A glutamate on a strand, flanked by leucines and close to two more acidic side chains from a helix, is the most distinctive residue of this site. The target is an archaeal release factor glutamine methyltransferase, and the binder is a 67-residue helical miniprotein. All structures and binding effects here were computed, not measured.

Target sequence: MVYEASEDSFLLQKWVERLCPGKSVLDMGTGTGIQAVAAAKSGARRVVGLDIDKNAIEQASIAAKLKGVNVDFRVSDLFSGLFEGETFDIIIFNPPYLPADERLQGDIDLTGGETGNELTIRFLKEAKKFLTRSGFLLVICSSISNPFGTFNEAKNMGYEYEILEELGLALETLYCVKFTSIRA

Starting binder: MTEEEREARERARAQLESYGEDPARLKREFMKVMRSPRYTYREKRAMRREGRLRAEEVEERQREARR

This is the structural model for those sequences.
Amino acid sequence: MVYEASEDSFLLQKWVERLCPGKSVLDMGTGTGIQAVAAAKSGARRVVGLDIDKNAIEQASIAAKLKGVNVDFRVSDLFSGLFEGETFDIIIFNPPYLPADERLQGDIDLTGGETGNELTIRFLKEAKKFLTRSGFLLVICSSISNPFGTFNEAKNMGYEYEILEELGLALETLYCVKFTSIRA
Amino acid sequence: MTEEEREARERARAQLESYGEDPARLKREFMKVMRSPRYTYREKRAMRREGRLRAEEVEERQREARR
Repeated sequence: MVYEASEDSFLLQKWVERLCPGKSVLDMGTGTGIQAVAAAKSGARRVVGLDIDKNAIEQASIAAKLKGVNVDFRVSDLFSGLFEGETFDIIIFNPPYLPADERLQGDIDLTGGETGNELTIRFLKEAKKFLTRSGFLLVICSSISNPFGTFNEAKNMGYEYEILEELGLALETLYCVKFTSIRA
Repeated sequence: MTEEEREARERARAQLESYGEDPARLKREFMKVMRSPRYTYREKRAMRREGRLRAEEVEERQREARR
């Protein structure tokens, strides 16, 4: 069995299990559905999983059925598969944050992907309108993708951030970060 | 694992081995790949995965050598 569990995924899942009980949850870029299933199993009130890859959505749906949980999986380019007015208490994102991400950034050319945080910055801009009043984002960032530049951009967008946990690896540090929208 | 993923990981592994066993050089060369627009997403993902494995191997060998 091929498992794609990584340090990023394990770090994020710990916090998903801790924070999602009773909450409405969106798992952006759900992949094989690991986080969405974890949220549902932990007692989330409602879980939606989004991914641009139709095959990923199909596999995630199978996994959720096998685990006996109910997750609403949809094919979506970032937020395009959500309905107007749809909101969530927690939006999860473990972005591919690697530079030159052609699959997630649309038209990748010489101007995109240099720092690897561009998709995360776009996500932060677009996510605000899908958060409930007390909602927050739960995002994995890596030292390979200019995380403090991302945090500064988030502050410019009206977020506060809290680093919930750092995980030091040999070649990079991972950050599990909570972003809360500051009300104007 | 797809055939494209397997091939990318094999290439990344060979590249990482060519950097030798100096942890500082390994980290510098790894970061050059991650920041380069010349590598695709698949290639960077493979380099990241194989880099973690290689860095662990190098650290373990150095720990054993100091005993």

That glutamate is target E172, and its acidic neighbors are E7 and D8. In the starting model, binder R48 and R52 reached this cluster from helix 3, while helix 2 lay against target I144 and L171. Each variant was built on the parent, meaning the best design up to that point.

## Variant 1: T40->M

What T40->M did to predicted binding, relative to the parent, was reduce it sharply. Binder T40 sat in the loop before helix 3 with no stable target contact, and the methionine variant could not be placed on the target with confidence. Contacts don't explain this, though threonine often caps the start of a helix and may have done so here. The parent stayed.

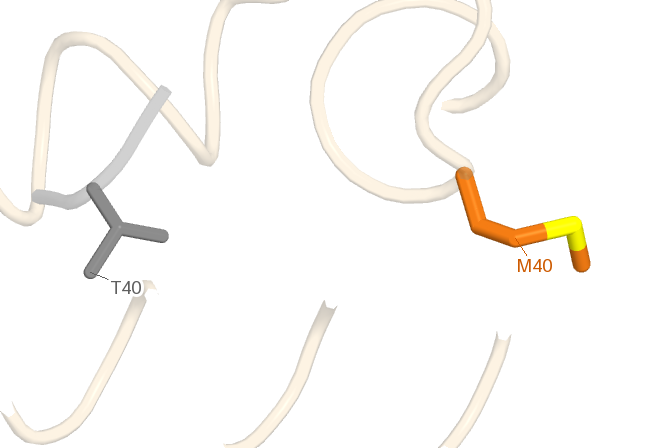
T40->M laid onto the parent's pose, with the old side chain gray and the new one orange; target residues, blue in these close-ups, are too distant to appear. Only one of the repeated predictions is pictured each time, with dashes for its possible hydrogen bonds; the text follows the consensus of the predictions, so the two can differ.

## Variant 2: R52->K

The R52->K form was predicted to grip the target about as tightly. Arginine formed salt bridges with target E7, D8 and E172, whereas lysine kept only the one to E7. A positive charge near the cluster may have been enough in this background. The parent kept arginine.

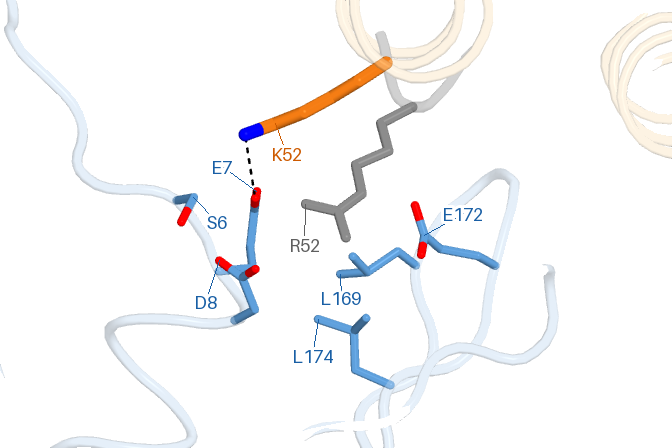
R52->K beside target E7, D8 and E172.

## Variant 3: R48->H

R48->H likely favored complex formation, by the prediction, and became the parent. Arginine had paired with target D8 and E172 and rested against Y97 and I144. Histidine instead hydrogen-bonded to E172 and lay against Y97 and L98. The pose shifted, so that binder R52 gained a hydrogen bond to target Y97 while binder A55 left L171. A compact polar ring may suit this border between acidic and hydrophobic surface better than a long charged chain.

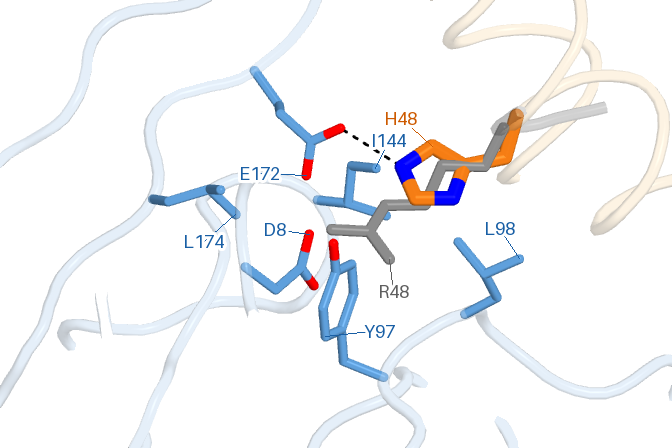
R48->H among target D8, Y97, L98, I144 and E172.

## Variant 4: Y41->R and R45->L

The flag on Y41->R with R45->L was a predicted affinity loss, so both were dropped. Both original helix 3 residues touched target L98, and Y41 also reached T111. The new arginine hydrogen-bonded to the target P99 backbone and touched D101, while the leucine met Y97 and P99. In the shifted pose, binder H48 also left L98 and binder R52 lost its bridge to E7. Uncovering L98 was a plausible cost, though neither substitution can be blamed alone.

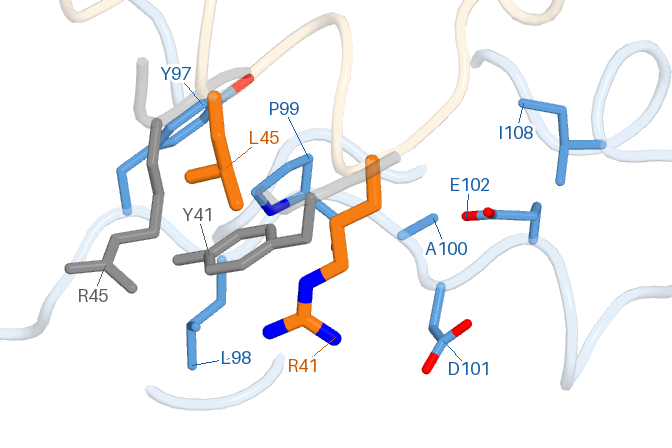
Y41->R and R45->L along target Y97, L98, P99 and D101.

## Variant 5: L26->Q and F30->Y

The computed call for L26->Q with F30->Y was that binding went down, and the parent stood. On helix 2, L26 had leaned on target L171, which glutamine only grazed. F30 had spanned target I144 and L171, but tyrosine kept only L171. Both substitutions added polarity against a greasy patch, which probably suited it poorly.

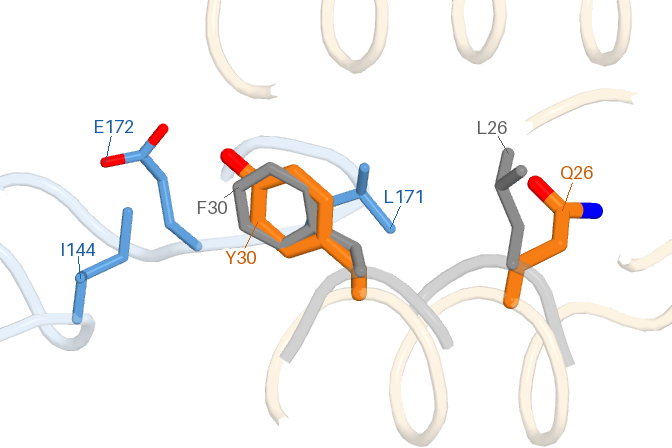
L26->Q and F30->Y near target I144 and L171.

## Variant 6: P37->H and R45->K

The takeaway for P37->H with R45->K was that predicted binding improved, and both were carried forward. In the binder's loop, proline had only brushed target D101, E102 and R103, whereas histidine hydrogen-bonded to D101. Lysine at 45 lay against target L98, as arginine had. The pose also moved, bringing binder R49 into a salt bridge with target E4 and binder A55 back to L171. The new loop bond may have helped, but its effect was not isolated.

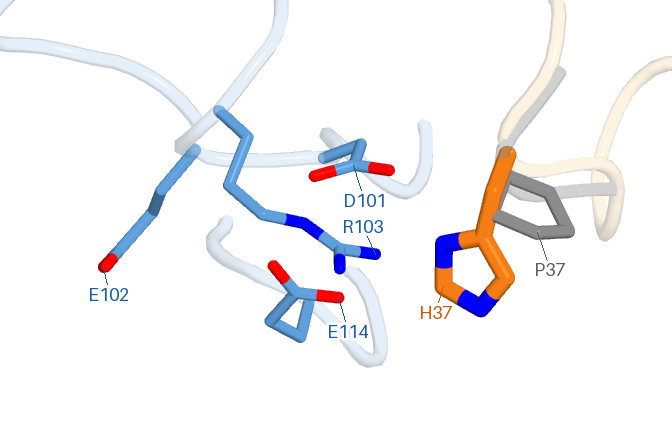
P37->H near target D101, E102, R103 and E114.

## Variant 7: Y41->L

What Y41->L did to modelled binding was reduce it, so tyrosine stayed. The ring had covered target L98, A100 and T111, while leucine reached only T111. A smaller aliphatic side chain apparently could not span this stretch of target loop.

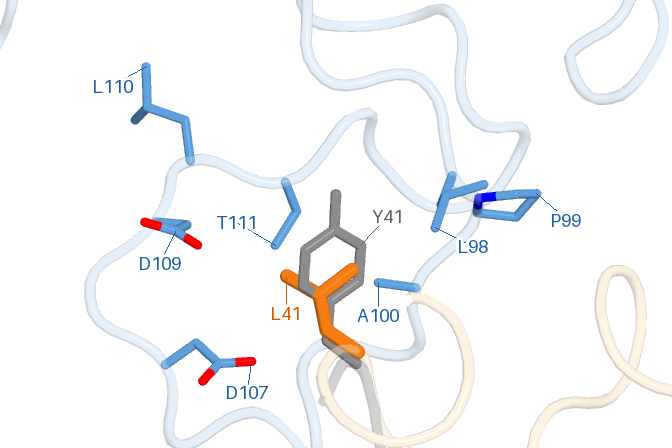
Y41->L with target L98, A100 and T111.

## Variant 8: R54->Y

The R54->Y form was predicted to hold the target more tightly and became the parent. Neither residue at this helix 3 position made a lasting target contact, so the interface offers no explanation. An effect on the binder's own fold is only a guess.

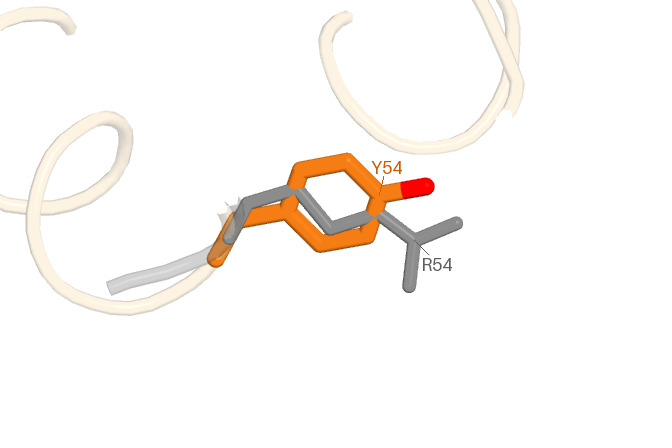
R54->Y, with no target residue near enough to be drawn.

## Variant 9: A55->G and E59->I

A55->G with E59->I was predicted to favor complex formation, and the pair was kept. Alanine had skimmed target A170 and L171, and glycine skimmed only A170. Farther along helix 3, E59 had no regular partner, but isoleucine settled against target A170. That added nonpolar contact could account for the gain, despite binder H37 losing some packing against target D101, although the glycine may also have contributed.

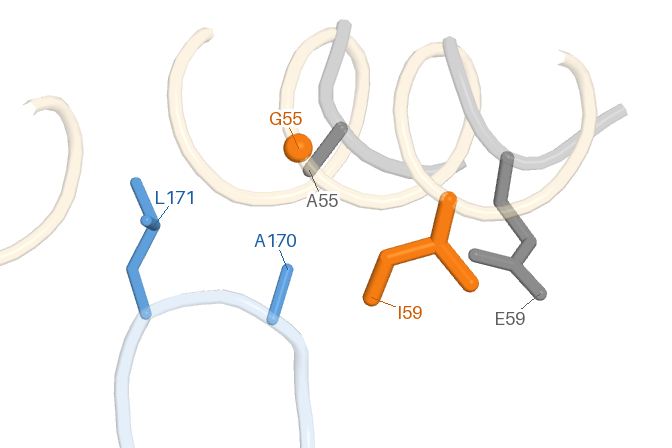
A55->G and E59->I beside target A170 and L171.

## Variant 10: Y41->F

Y41->F drew a flag for a predicted loss of affinity and was discarded. Phenylalanine retained target L98, A100 and T111 but missed I108, which tyrosine touched in this parent. Together with the leucine result, this suggested that the full reach of tyrosine, hydroxyl included, mattered.

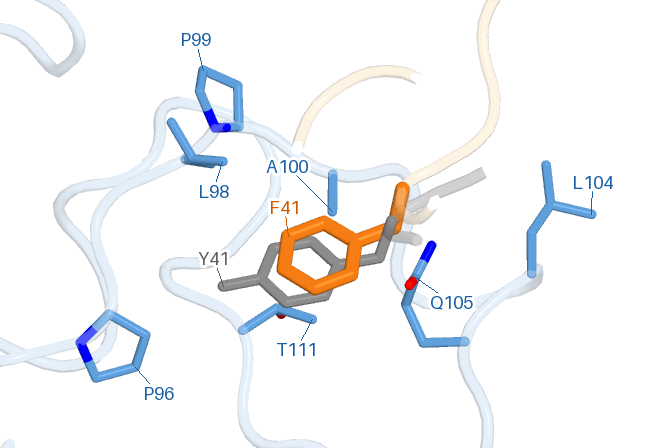
Y41->F among target L98, A100, L104 and T111.

## Variant 11: M34->L

The call for M34->L was that predicted binding went down, leaving the parent unchanged. Methionine on helix 2 rested on target I144. Leucine kept that contact and added L98, and binder L26 gained L171, but binder F30 came off I144. The branched side chain may have disturbed its neighbor's fit where flexible methionine did not.

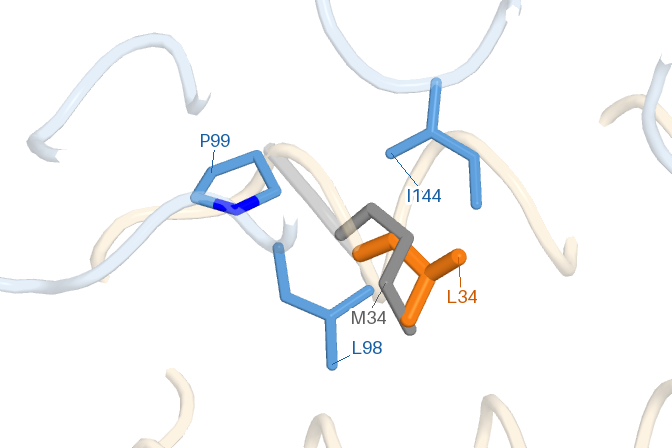
M34->L near target L98, P99 and I144.

## Variant 12: R49->Q and I59->T

For R49->Q with I59->T, the takeaway was that computed binding deteriorated, and neither was kept. Binder R49 no longer had a consistent target contact in this parent, and glutamine made none. Threonine at 59 scarcely reached target A170, where isoleucine had sat snugly. That loss was the visible change, though removing a positive charge near an acidic surface could also have mattered.

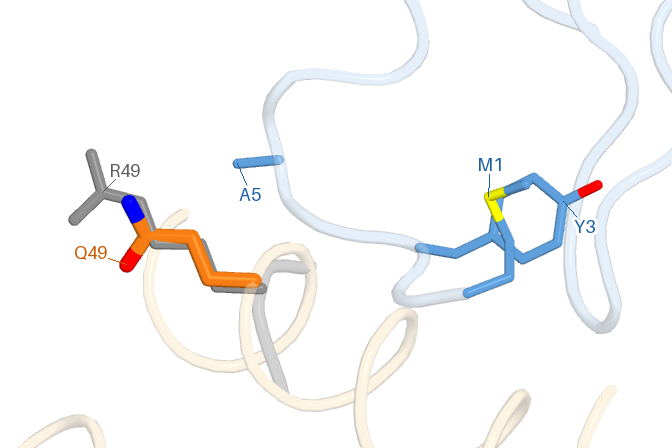
R49->Q near target M1, Y3 and A5.

## Variant 13: R52->W

What R52->W did to predicted binding was cut it severely, so arginine remained. In this parent, R52 bridged target E7, D8 and E172, hydrogen-bonded to Y97 and touched L169. Tryptophan pressed against S6, E7, D8 and L169 and hydrogen-bonded to E172, but formed no salt bridges. Covering acidic groups without balancing their charge was probably costly.

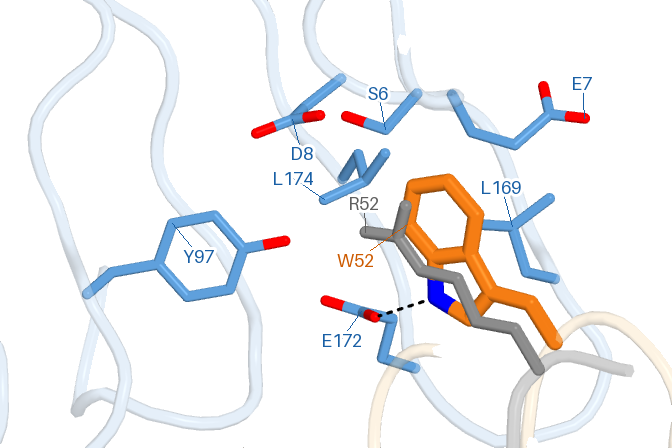
R52->W among target S6, E7, D8, L169 and E172.

## Variant 14: H37->F and R52->I

The form carrying H37->F and R52->I was modelled to grip far less tightly and was set aside. Phenylalanine merely touched target D101, where histidine had hydrogen-bonded to D101 and E114. Isoleucine gave up all of arginine's contacts and met only target E4. Two acidic patches lost polar partners at once, so the cost could not be divided between them.

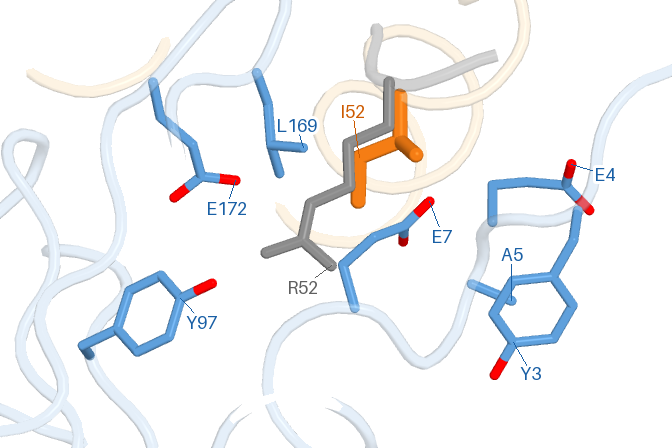
R52->I near target E4, E7, Y97 and E172.

## Variant 15: H48->R and I59->E

H48->R with I59->E was predicted to strongly disfavor complex formation, and the parent held. Arginine regained its salt bridges to target D8 and E172 but lost L98. Binder K45 also left L98, and binder R52 lost its bond to target Y97. Glutamate at 59 still touched target A170, now placing a charge against a nonpolar residue. The result agreed with variant 3's preference for histidine, though both reversions may have contributed.

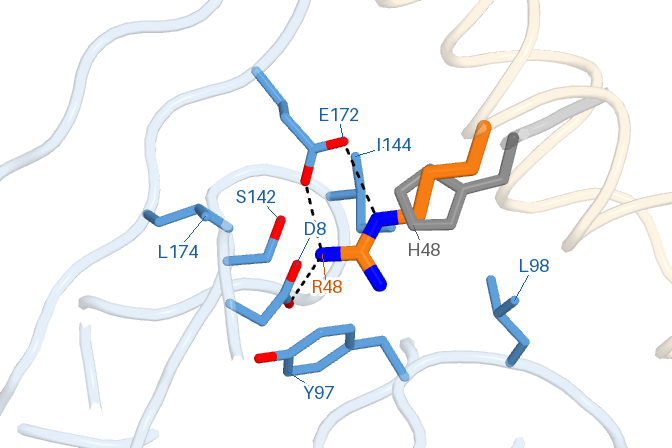
H48->R among target D8, Y97, L98, I144 and E172.

## Variant 16: R52->L

The flag on R52->L was a large predicted affinity loss, and it was not adopted. Leucine kept only the contact with target L169, abandoning the three acids and Y97, and the pose shifted. Every uncharged replacement here fared badly while lysine had been tolerated, which pointed to charge as the likely requirement.

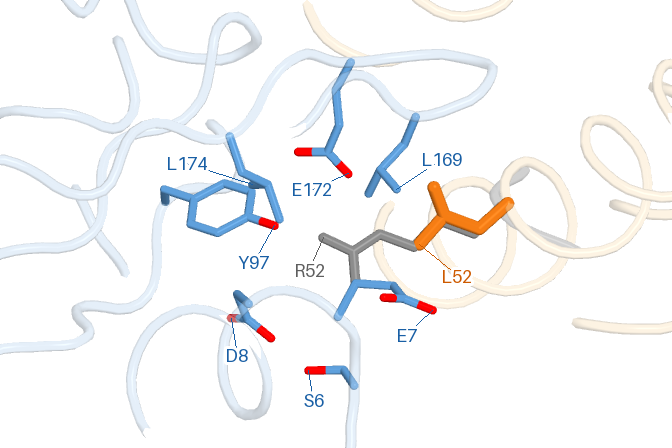
R52->L with target E7, D8, Y97, L169 and E172.

## What this target wants

The best design was variant 9, carrying P37->H, R45->K, R48->H, R54->Y, A55->G and E59->I. It had a confidently modelled interface and was predicted to bind far better than the start.

Final binder: MTEEEREARERARAQLESYGEDPARLKREFMKVMRSHRYTYREKKAMHREGRLYGEEVIERQREARR

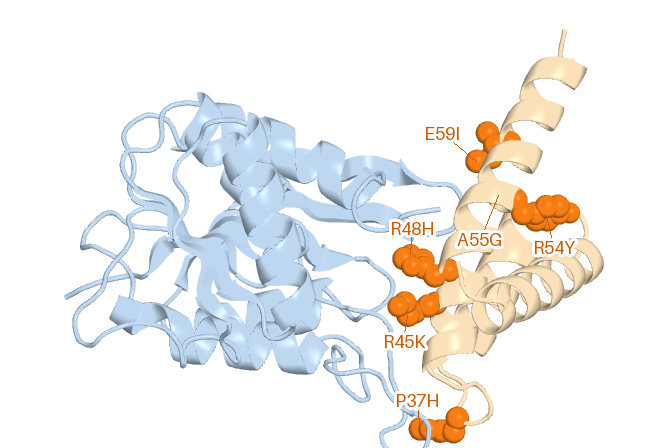
The final complex, with the target pale blue, the binder pale orange and side chains that differ from the start as orange spheres.

The predictions favored a positive charge at binder position 52, facing target E7, D8 and E172, and histidine over arginine at 48, between Y97, L98 and E172. They favored tyrosine at 41 across target L98, A100, I108 and T111, and nonpolar F30 and M34 against the I144 patch. On evidence from paired substitutions only, they also favored a hydrogen-bonding histidine at 37 near target D101 and E114, and isoleucine at 59 against A170.

In these models, the things to avoid were uncharged side chains at binder position 52, smaller ones at 41, leucine at 34 and, less certainly, added polarity at 26, 30 or 59. Binder T40 and Y54 were also worth keeping, although neither had a steady contact with the target.